# Recognition of a DUF551 domain-containing protein by an antibody Fv

The target is a DUF551 domain-containing protein: MINRIKLEHILEYARQQRHIGQHCKIPPGDMVEIMEIAMRKAGNSPVTPDGWISCSERMPEKYDFDIWVFSPSRGVLDGLQWDGSMFTDDEYQFVIHDATHWMRKVYPAAPQQDGE

The starting Fv, numbered sequentially along each chain: VH: QVQLVESGGGVVRPGRSLRLSCAASGFTFSSRDMNWVRQAPGKGLEWVAYISKDGSEKYYRDSVKGRFTISRDDSKNTLYLQMNSLRTEDTAVYYCARDASFKVVFAGANVIINVWGLGTTVTVSS VL: DIVMTQSPLSLSVTPGEPASISCRSSQSLVDDFGDNFLDWYLQKPGHSPQLLIYLASDRASGVPDRFSGSGSGTEYTLKISRVEAEDVGVYYCMQNSQWPPTFGQGTKLEIK

A model of the two together, with the target as the first chain:
């Protein structure tokens, strides 16, 4: 589990590498934990995109697998897309008939290159 | 035309090693969690090992833990099972098994196998 | 490990008649949303297994609607409303609620 002190050290390192135009070398385990924290915050943050969108209001764009789908009978689902008529996987082997809401997945932003 | 083809099976003595390969085609291999499932002669199915699509998570049945290693090489569309210190009870047909992309988030092992390979036979006998 | 117990272990059915296979788990397979983490597979003679039912009750694509799954908690049933010759093989339930995933012993379905 990454603690706040380690997270601050990683941030400071990344800013330094950006300043000198070098790649960041972060251990894979640390990178996974950072991404998991960012994904949880994005999914639960008051500043995340719109939250859950009702299927009665608006469907996702066709063929977009970058969504969470909510089914009252199944919970939160991954690996599905809206194809214009159904929520299904990439091979049309799994179909969800009772989806009521969807949400775009939010990924952490890449470190930005500032003030050059 | 999704296909999984195993190879590397054979007849070996106890204590020896084998490496199984599974060649994947017809789908984006790097997008799928993978498993090995085995079936002893005349017996039922037995799950053996799992590897996540990014390779960061691996699980093994207790009886093979420390002896078997699951791995993947996404550049070759290939799943592997390194089997060391083989025992007679490891004798089985070994299936490469692909998970569905469909997952129930926040729950369970969530192994739903929607594609099975042809199987390769491993015989461990003295 | 969760132990999965199937019954019967062997079943002989006249074509056109129904069949029923049960599967019991040593622990509940239900999550907080009511999902039942149990799948059914069929292994036809000389073939690899194939997925029939996922999450206790949903048919995989291409599986005929004469197959249906039901159950909750620790008890699950696969029903075939009218058995056909192509349904011959060994049926396995598998739980995917906890690591490691575990299979039942299998139920061999034969035609009388």
């Amino acid at each position: 589990m990454i603690n706040r002190i380690k997270l601050e050290h990683i941030l400071e390192y990344a800013r330094q590498q950006r300043h000198i135009g070098q790649h960041c070398k972060i251990p894979p385990g640390d990178m996974v934990e950072i991404m998991e924290i960012a994904m949880r915050k994005a999914g639960n943050s008051p500043v995340t995109p719109d939250g859950w969108i009702s299927c009665s209001e608006r469907m996702p764009e066709k063929y977009d697998f970058d969504i969470w789908v909510f089914s009252p009978s199944r919970g939160v689902l991954d690996g599905l897309q809206w194809d214009g008529s159904m929520f299904t996987d990439d091979e049309y082997q799994f179909v969800i008939h009772d989806a009521t809401h969807w949400m775009r997945k939010v990924y952490p932003a890449a470190p930005q290159q500032d003030g050059e | 035309q999704v296909q999984l083809v195993e190879s590397g099976g054979g007849v070996v003595r106890p204590g020896r090693s084998l490496r199984l390969s599974c060649a994947a085609s017809g789908f984006t291999f790097s997008s799928r969690d993978m498993n090995w499932v085995r079936q002893a002669p005349g017996k039922g199915l037995e799950w053996v090992a799992y590897i996540s699509k990014d390779g960061s998570e691996k699980y093994y049945r207790d009886s093979v833990k420390g002896r078997f290693t699951i791995s993947r090489d996404d550049s070759k569309n290939t799943l592997y099972l390194q089997m060391n210190s083989l025992r007679t009870e490891d004798t089985a047909v070994y299936y490469c098994a692909r998970d569905a992309s469909f997952k129930v988030v926040f729950a369970g092992a969530n192994v739903i196998i929607n594609v099975w390979g042809l199987g390769t036979t491993v015989t461990v006998s003295s | 490990d969760i132990v999965m117990t199937q019954s019967p272990l062997s079943l002989s059915v006249t074509p056109g008649e129904p069949a029923s296979i049960s599967c019991r788990s040593s622990q509940s397979l239900v999550d907080d949303f009511g999902d039942n983490f149990l799948d059914w597979y069929l292994q036809k003679p000389g073939h690899s297994p194939q997925l029939l039912i996922y999450l206790a009750s949903d048919r995989a694509s291409g599986v005929p609607d004469r197959f249906s799954g039901s159950g909750s908690g620790t008890e699950y049933t696969l029903k075939i409303s009218r058995v056909e010759a192509e349904d011959v093989g060994v049926y396995y339930c598998m739980q995917n609620s906890q690591w490691p995933p575990t299979f039942g012993q299998g139920t061999k379905l034969e035609i009388k």

All structures and effects on binding described here are computed, and none has been measured.

## CDR-H3 and the hydrophobic patch

The first variant combines VH A100F/F102L in CDR-H3 with VL Y54T in the framework, and it ranks worse than the start. In the starting complex, all of these positions touch target F94, and VH F102 also lies against target L77, L80 and I96. The variant cannot be placed reliably on the target, so its contacts are unknown. Enlarging one side chain while shrinking its neighbours may spoil the fit around F94, but no single replacement can be blamed. The starting Fv remains the working design.

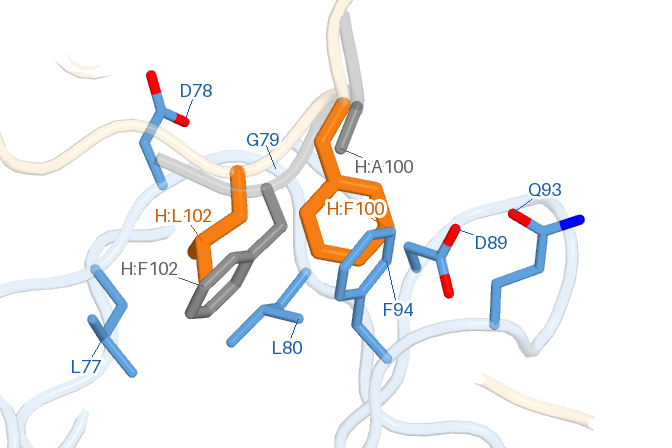
VH F102L and A100F, overlaid on the earlier pose near target L77, L80 and F94, with old side chains in gray, new ones in orange and target residues in blue. Only one of the repeated predictions is pictured each time, with dashes for its possible hydrogen bonds; only those that persist from model to model count as bonds in the text.

## CDR-L1 and target R74

VL D35N, in CDR-L1, is predicted to improve binding. The aspartate rests against target R74 and forms a salt bridge with it. The asparagine keeps the packing and exchanges the ion pair for hydrogen bonds to the arginine's side chain and backbone, while VL F33 gains a contact with target F70. An amide can donate a hydrogen bond as well as accept one, which may suit this site better than a charge that is costly to strip of water. VL N35 enters the working design.

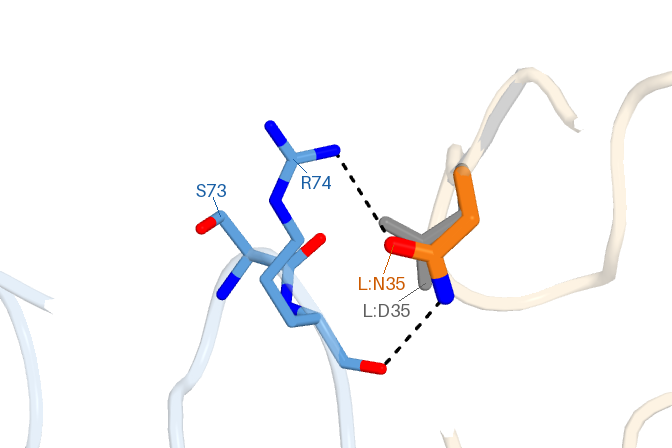
VL D35N beside target S73 and R74.

With VH F102H and VL D31H/F33H, the Fv is less likely to bind, by the model. Beforehand, VH F102 covers the hydrophobic patch, VL D31 touches target H23, and VL F33 meets target F70, R74 and G75. No dependable pose emerges for the variant. Histidine is smaller and more polar than phenylalanine, so poorer nonpolar packing is a plausible cause, though the replacements cannot be judged separately. None is kept.

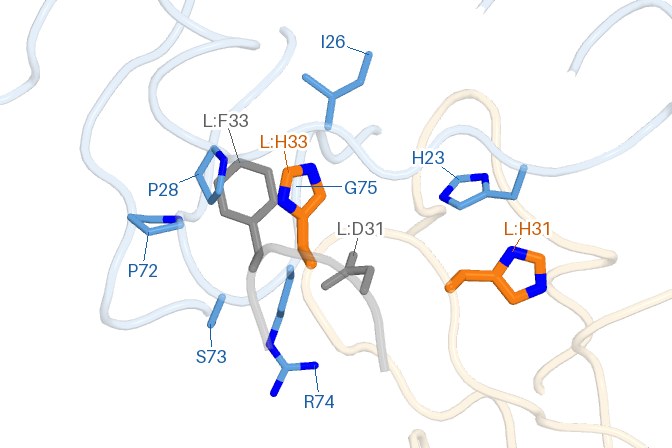
VL F33H and D31H with target H23, R74 and G75.

## The light chain around target Q93 and H23

The modelled interaction gets stronger with VL Y54L/A60L/S61T, which alters the framework and CDR-L2. VL L54 still touches target F94, although VH I112 loses its contact with that ring. VL L60 reaches target Q93, which the alanine only grazes. In the working design VL S61 simply rests on Q93, whereas the threonine also hydrogen-bonds to the backbone of target Y92 and Q93, including a link between main chains.

A longer side chain at VL 60 and a more constrained, branched one at VL 61 may seat the loop more firmly, but their shares cannot be separated. Farther away, VL F37, Q98 and W99 gain contacts with target H23, Q22 and G21, respectively. All three replacements are carried forward.

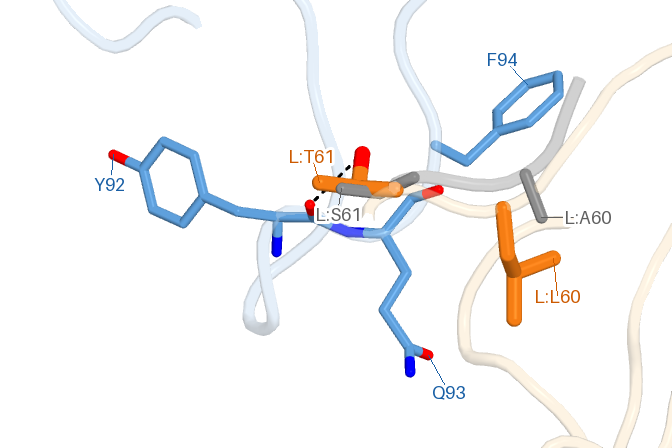
VL S61T and A60L alongside target Y92, Q93 and F94.

VL V30E, in CDR-L1, leaves predicted binding about the same. The valine only brushes target H23, and the glutamate finds no lasting partner. Elsewhere, VH V105 gains a contact with target D78, while the VL Q98 and W99 contacts disappear, as does a salt bridge between VH E57 and target R18. These interactions seem either to be minor or to offset one another. The working design keeps valine.

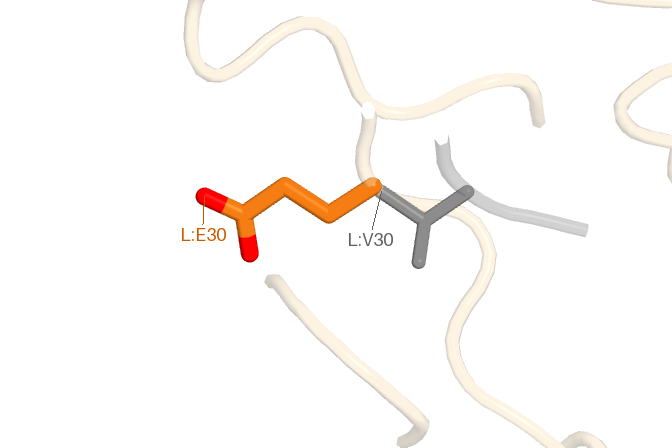
VL V30E, with no target residue near enough to be drawn.

## Both chains around target F94

A predicted loss follows from VH F102L/A107P together with VL W99L. Leucine at VH 102 still meets target L77, L80 and F94 but falls short of I96. Proline at VH 107, like alanine, scarcely reaches target H23. In CDR-L3, replacing the tryptophan removes a main-chain hydrogen bond to target G21 and most of the packing there. Either lost aromatic ring could account for the result, as could a proline's constraint on the loop. The variant is set aside.

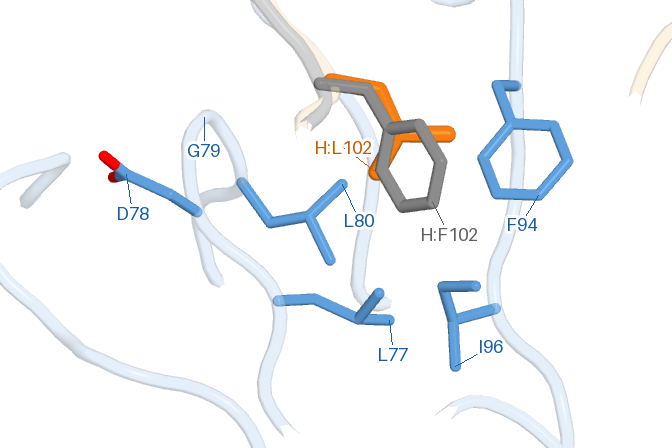
VH F102L among target L77, L80, F94 and I96.

VH A107F with VL L54K/L60R ranks about level with the working design. The phenylalanine makes fuller contact with target H23, the lysine adds packing and a backbone hydrogen bond at target Q93 while still touching F94, and VH I112 returns to F94. Against this, the arginine largely leaves Q93. Also lost are the VH N114 hydrogen bond to Q93, the VL F37 contact with H23 and the VL D58 salt bridge to target R74. Gains and losses may simply cancel, and nothing is adopted.

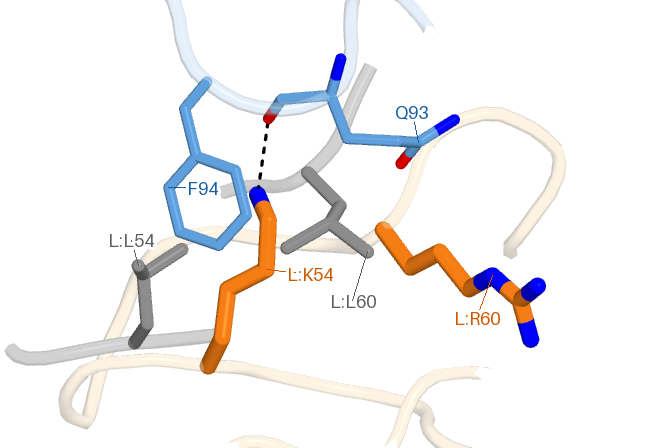
VL L54K and L60R next to target Q93 and F94.

VL L54Y, which restores the framework tyrosine, brings a predicted gain. Both side chains touch target F94, but with tyrosine present, VH I112 and N114 pack against it too. The broad aromatic ring appears to help the two chains close around the target's phenylalanine. This also suggests that the earlier benefit of VL Y54L/A60L/S61T comes from the CDR-L2 pair, in spite of the leucine at VL 54. Tyrosine rejoins the working design.

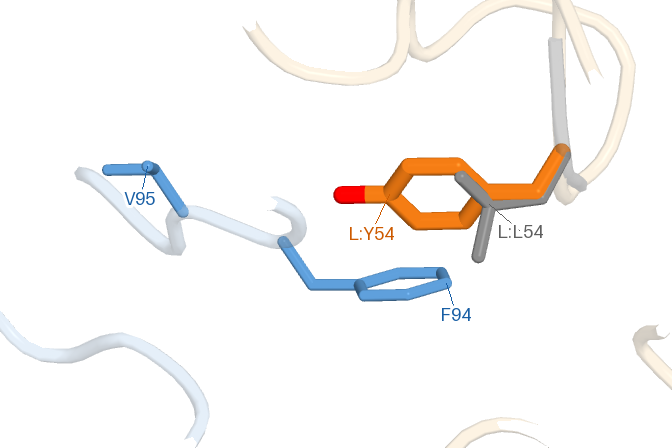
VL L54Y with target F94 and V95.

VH F102T is predicted to impair binding severely. Phenylalanine spans target L77, L80, F94 and I96, whereas threonine retains only L80 and F94. Because the replacement stands alone, the loss can be assigned to this position. A short, partly polar side chain probably leaves much of the nonpolar surface uncovered, a reading consistent with the poorer ranking of the variants carrying leucine or histidine here. Phenylalanine stays.

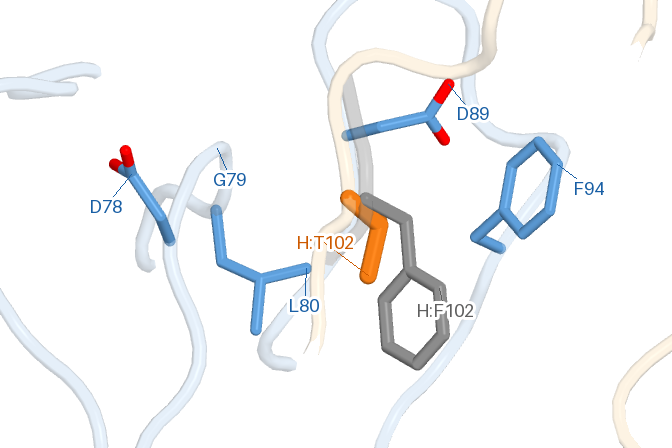
VH F102T near target G79, L80 and F94.

The modelled interaction also weakens with VH S101L/F102N/V104I, all in CDR-H3. At VH 101, leucine trades the serine's hydrogen bond to the target G79 backbone for packing against target F65, G79 and D90. Isoleucine at VH 104 touches target L77 just as valine does. Asparagine at VH 102 loses target L77 and I96, as threonine does, making it the likeliest cause, although the other replacements are not tested alone. The working design is unchanged.

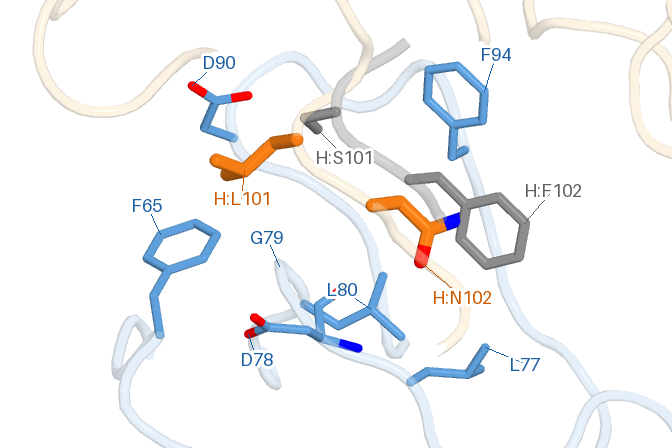
VH F102N and S101L with target F65, L77, G79, L80, D90 and F94.

## The polar rim at target E91 and Q93

VH E57K/G108D/N114D makes no appreciable difference to predicted binding. Neither VH 57 in CDR-H2 nor VH 108 in CDR-H3 holds a persistent target contact before or after. Aspartate at VH 114 stays against target F94, but gives up the hydrogen bond to Q93 and brings a negative charge close to target E91. The pose shifts, separating VH S101 from the target G79 backbone and VH F106 from target M31. These changes look unfavorable, so the contacts do not explain the level outcome. The replacements are not retained.

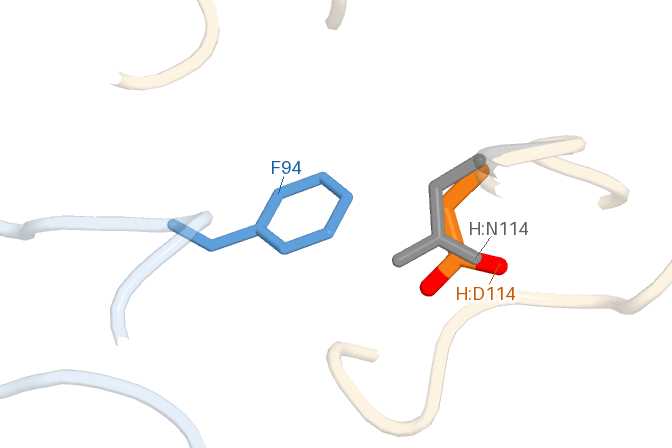
VH N114D beside target F94.

VL L60Y, in CDR-L2, ranks worse. The leucine by now touches both target Q93 and F94, and tyrosine preserves that packing while adding a hydrogen bond to Q93. However, VH N114 loses its own bond to Q93, and VL T61 loses its bond to the target Y92 backbone and its main-chain link with Q93. The bulkier ring seems to disturb a network worth more than the bond it adds, and leucine remains in place.

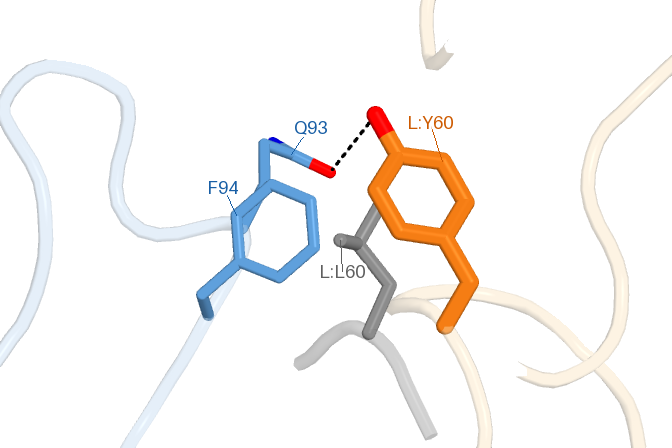
VL L60Y against target Q93 and F94.

VH R98S, at the base of CDR-H3, makes the Fv less likely to bind, by the model. Arginine forms a salt bridge with target E91, while the short, neutral serine has no stable contact with the target. Since target D90 and E91 form an acidic stretch, the missing positive charge is the natural explanation. The working design keeps arginine.

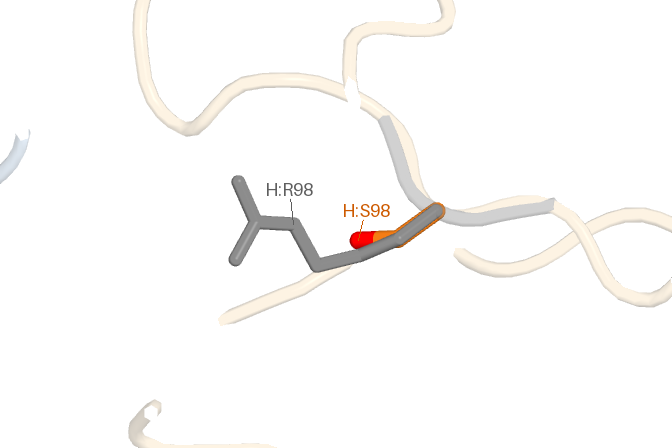
VH R98S, with no target residue within drawing range.

## CDR-H2 and the flanks of CDR-H3

Predicted binding is essentially unchanged by VH Y50L in CDR-H2. Neither tyrosine nor leucine engages the target consistently, so this aromatic ring appears to contribute little to recognition. The replacement is not carried forward.

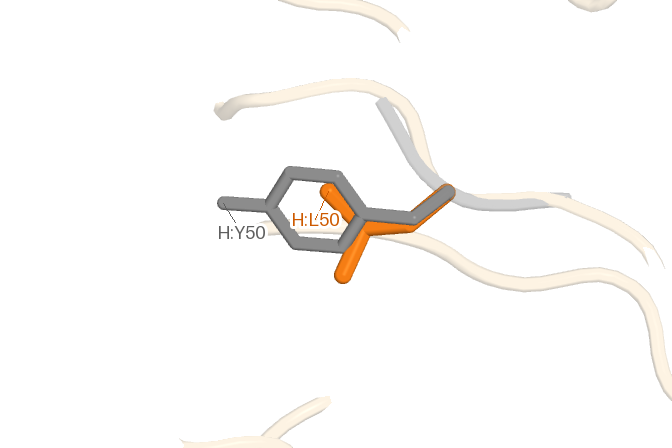
VH Y50L, with no target residue close enough to appear.

VH N114T, in CDR-H3, also ranks about the same as the working design. Threonine maintains the contact with target F94 but lacks the hydrogen bond to Q93, and in the shifted pose VL L51 leaves F94. Taken with the aspartate-containing variant, this suggests that the hydrogen bond from VH 114 is dispensable. Asparagine is retained.

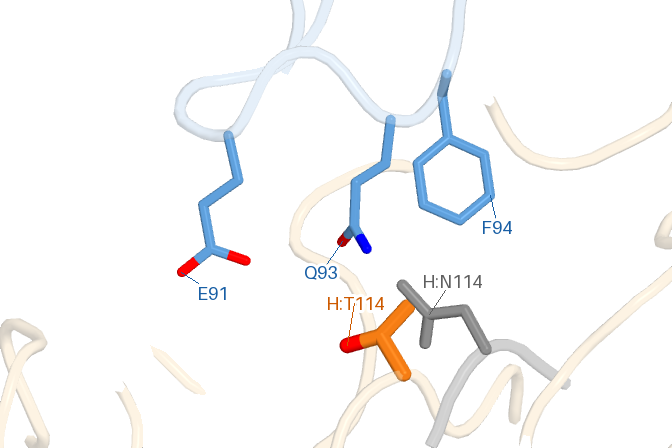
VH N114T near target E91, Q93 and F94.

VH G108E, in CDR-H3, is predicted to improve binding. Neither residue makes a sustained contact with the target, but the pose shifts. VH F106 moves from target M31 to V76, VH S101 loses its bond to the target G79 backbone, and VL F33 leaves target R74. These contacts do not readily explain the gain. Replacing a flexible glycine may alter the loop's preferred shape, or the charge may act at a distance. The earlier aspartate here gives no clear comparison, since it comes with other replacements. VH E108 joins the working design.

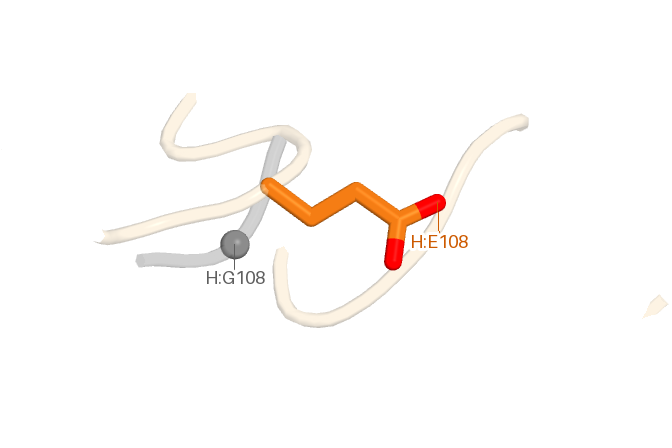
VH G108E, with no target residue near enough to be shown.

## The interface as a whole

The best design of the series carries VH G108E and VL D35N/A60L/S61T. It ranks far better than the start, and its interface is predicted with confidence.

Its sequence is: VH: QVQLVESGGGVVRPGRSLRLSCAASGFTFSSRDMNWVRQAPGKGLEWVAYISKDGSEKYYRDSVKGRFTISRDDSKNTLYLQMNSLRTEDTAVYYCARDASFKVVFAEANVIINVWGLGTTVTVSS VL: DIVMTQSPLSLSVTPGEPASISCRSSQSLVDDFGNNFLDWYLQKPGHSPQLLIYLASDRLTGVPDRFSGSGSGTEYTLKISRVEAEDVGVYYCMQNSQWPPTFGQGTKLEIK

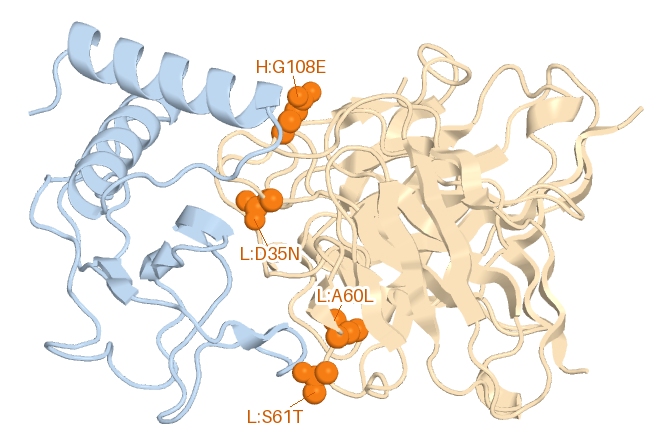
The whole final complex, with the target in pale blue, the binder in pale orange and side chains that differ from the start as orange spheres.

Above all, the predictions favor a large, nonpolar aromatic side chain at VH 102, where phenylalanine spans target L77, L80, F94 and I96. Target F94 is further enclosed by VH A100, I112 and N114 and by VL L51, Y54 and L60, with tyrosine preferred to leucine at VL 54. Alongside, VH K103 and V105 pair their main chains with target D78 and V76, a feature of both the starting and final models that no replacement tests directly.

Around this core, the favored polar groups depend on the site. Positive charge suits target D90 and E91, supplied by VH R98 and the unvaried VH R32. At target R74, a neutral amide at VL 35 does better than a carboxylate, while VL D58 provides a salt bridge. Leucine and threonine at VL 60 and 61 together suit the target segment from Y92 to F94, and glutamate is favored at VH 108, apparently for indirect reasons.

The predictions argue against a small or polar residue at VH 102, against removing the arginine at VH 98, and against tyrosine at VL 60, where a new hydrogen bond comes at the expense of existing ones. They are largely indifferent to the replacements tried at VL 30, VH 50 and VH 114.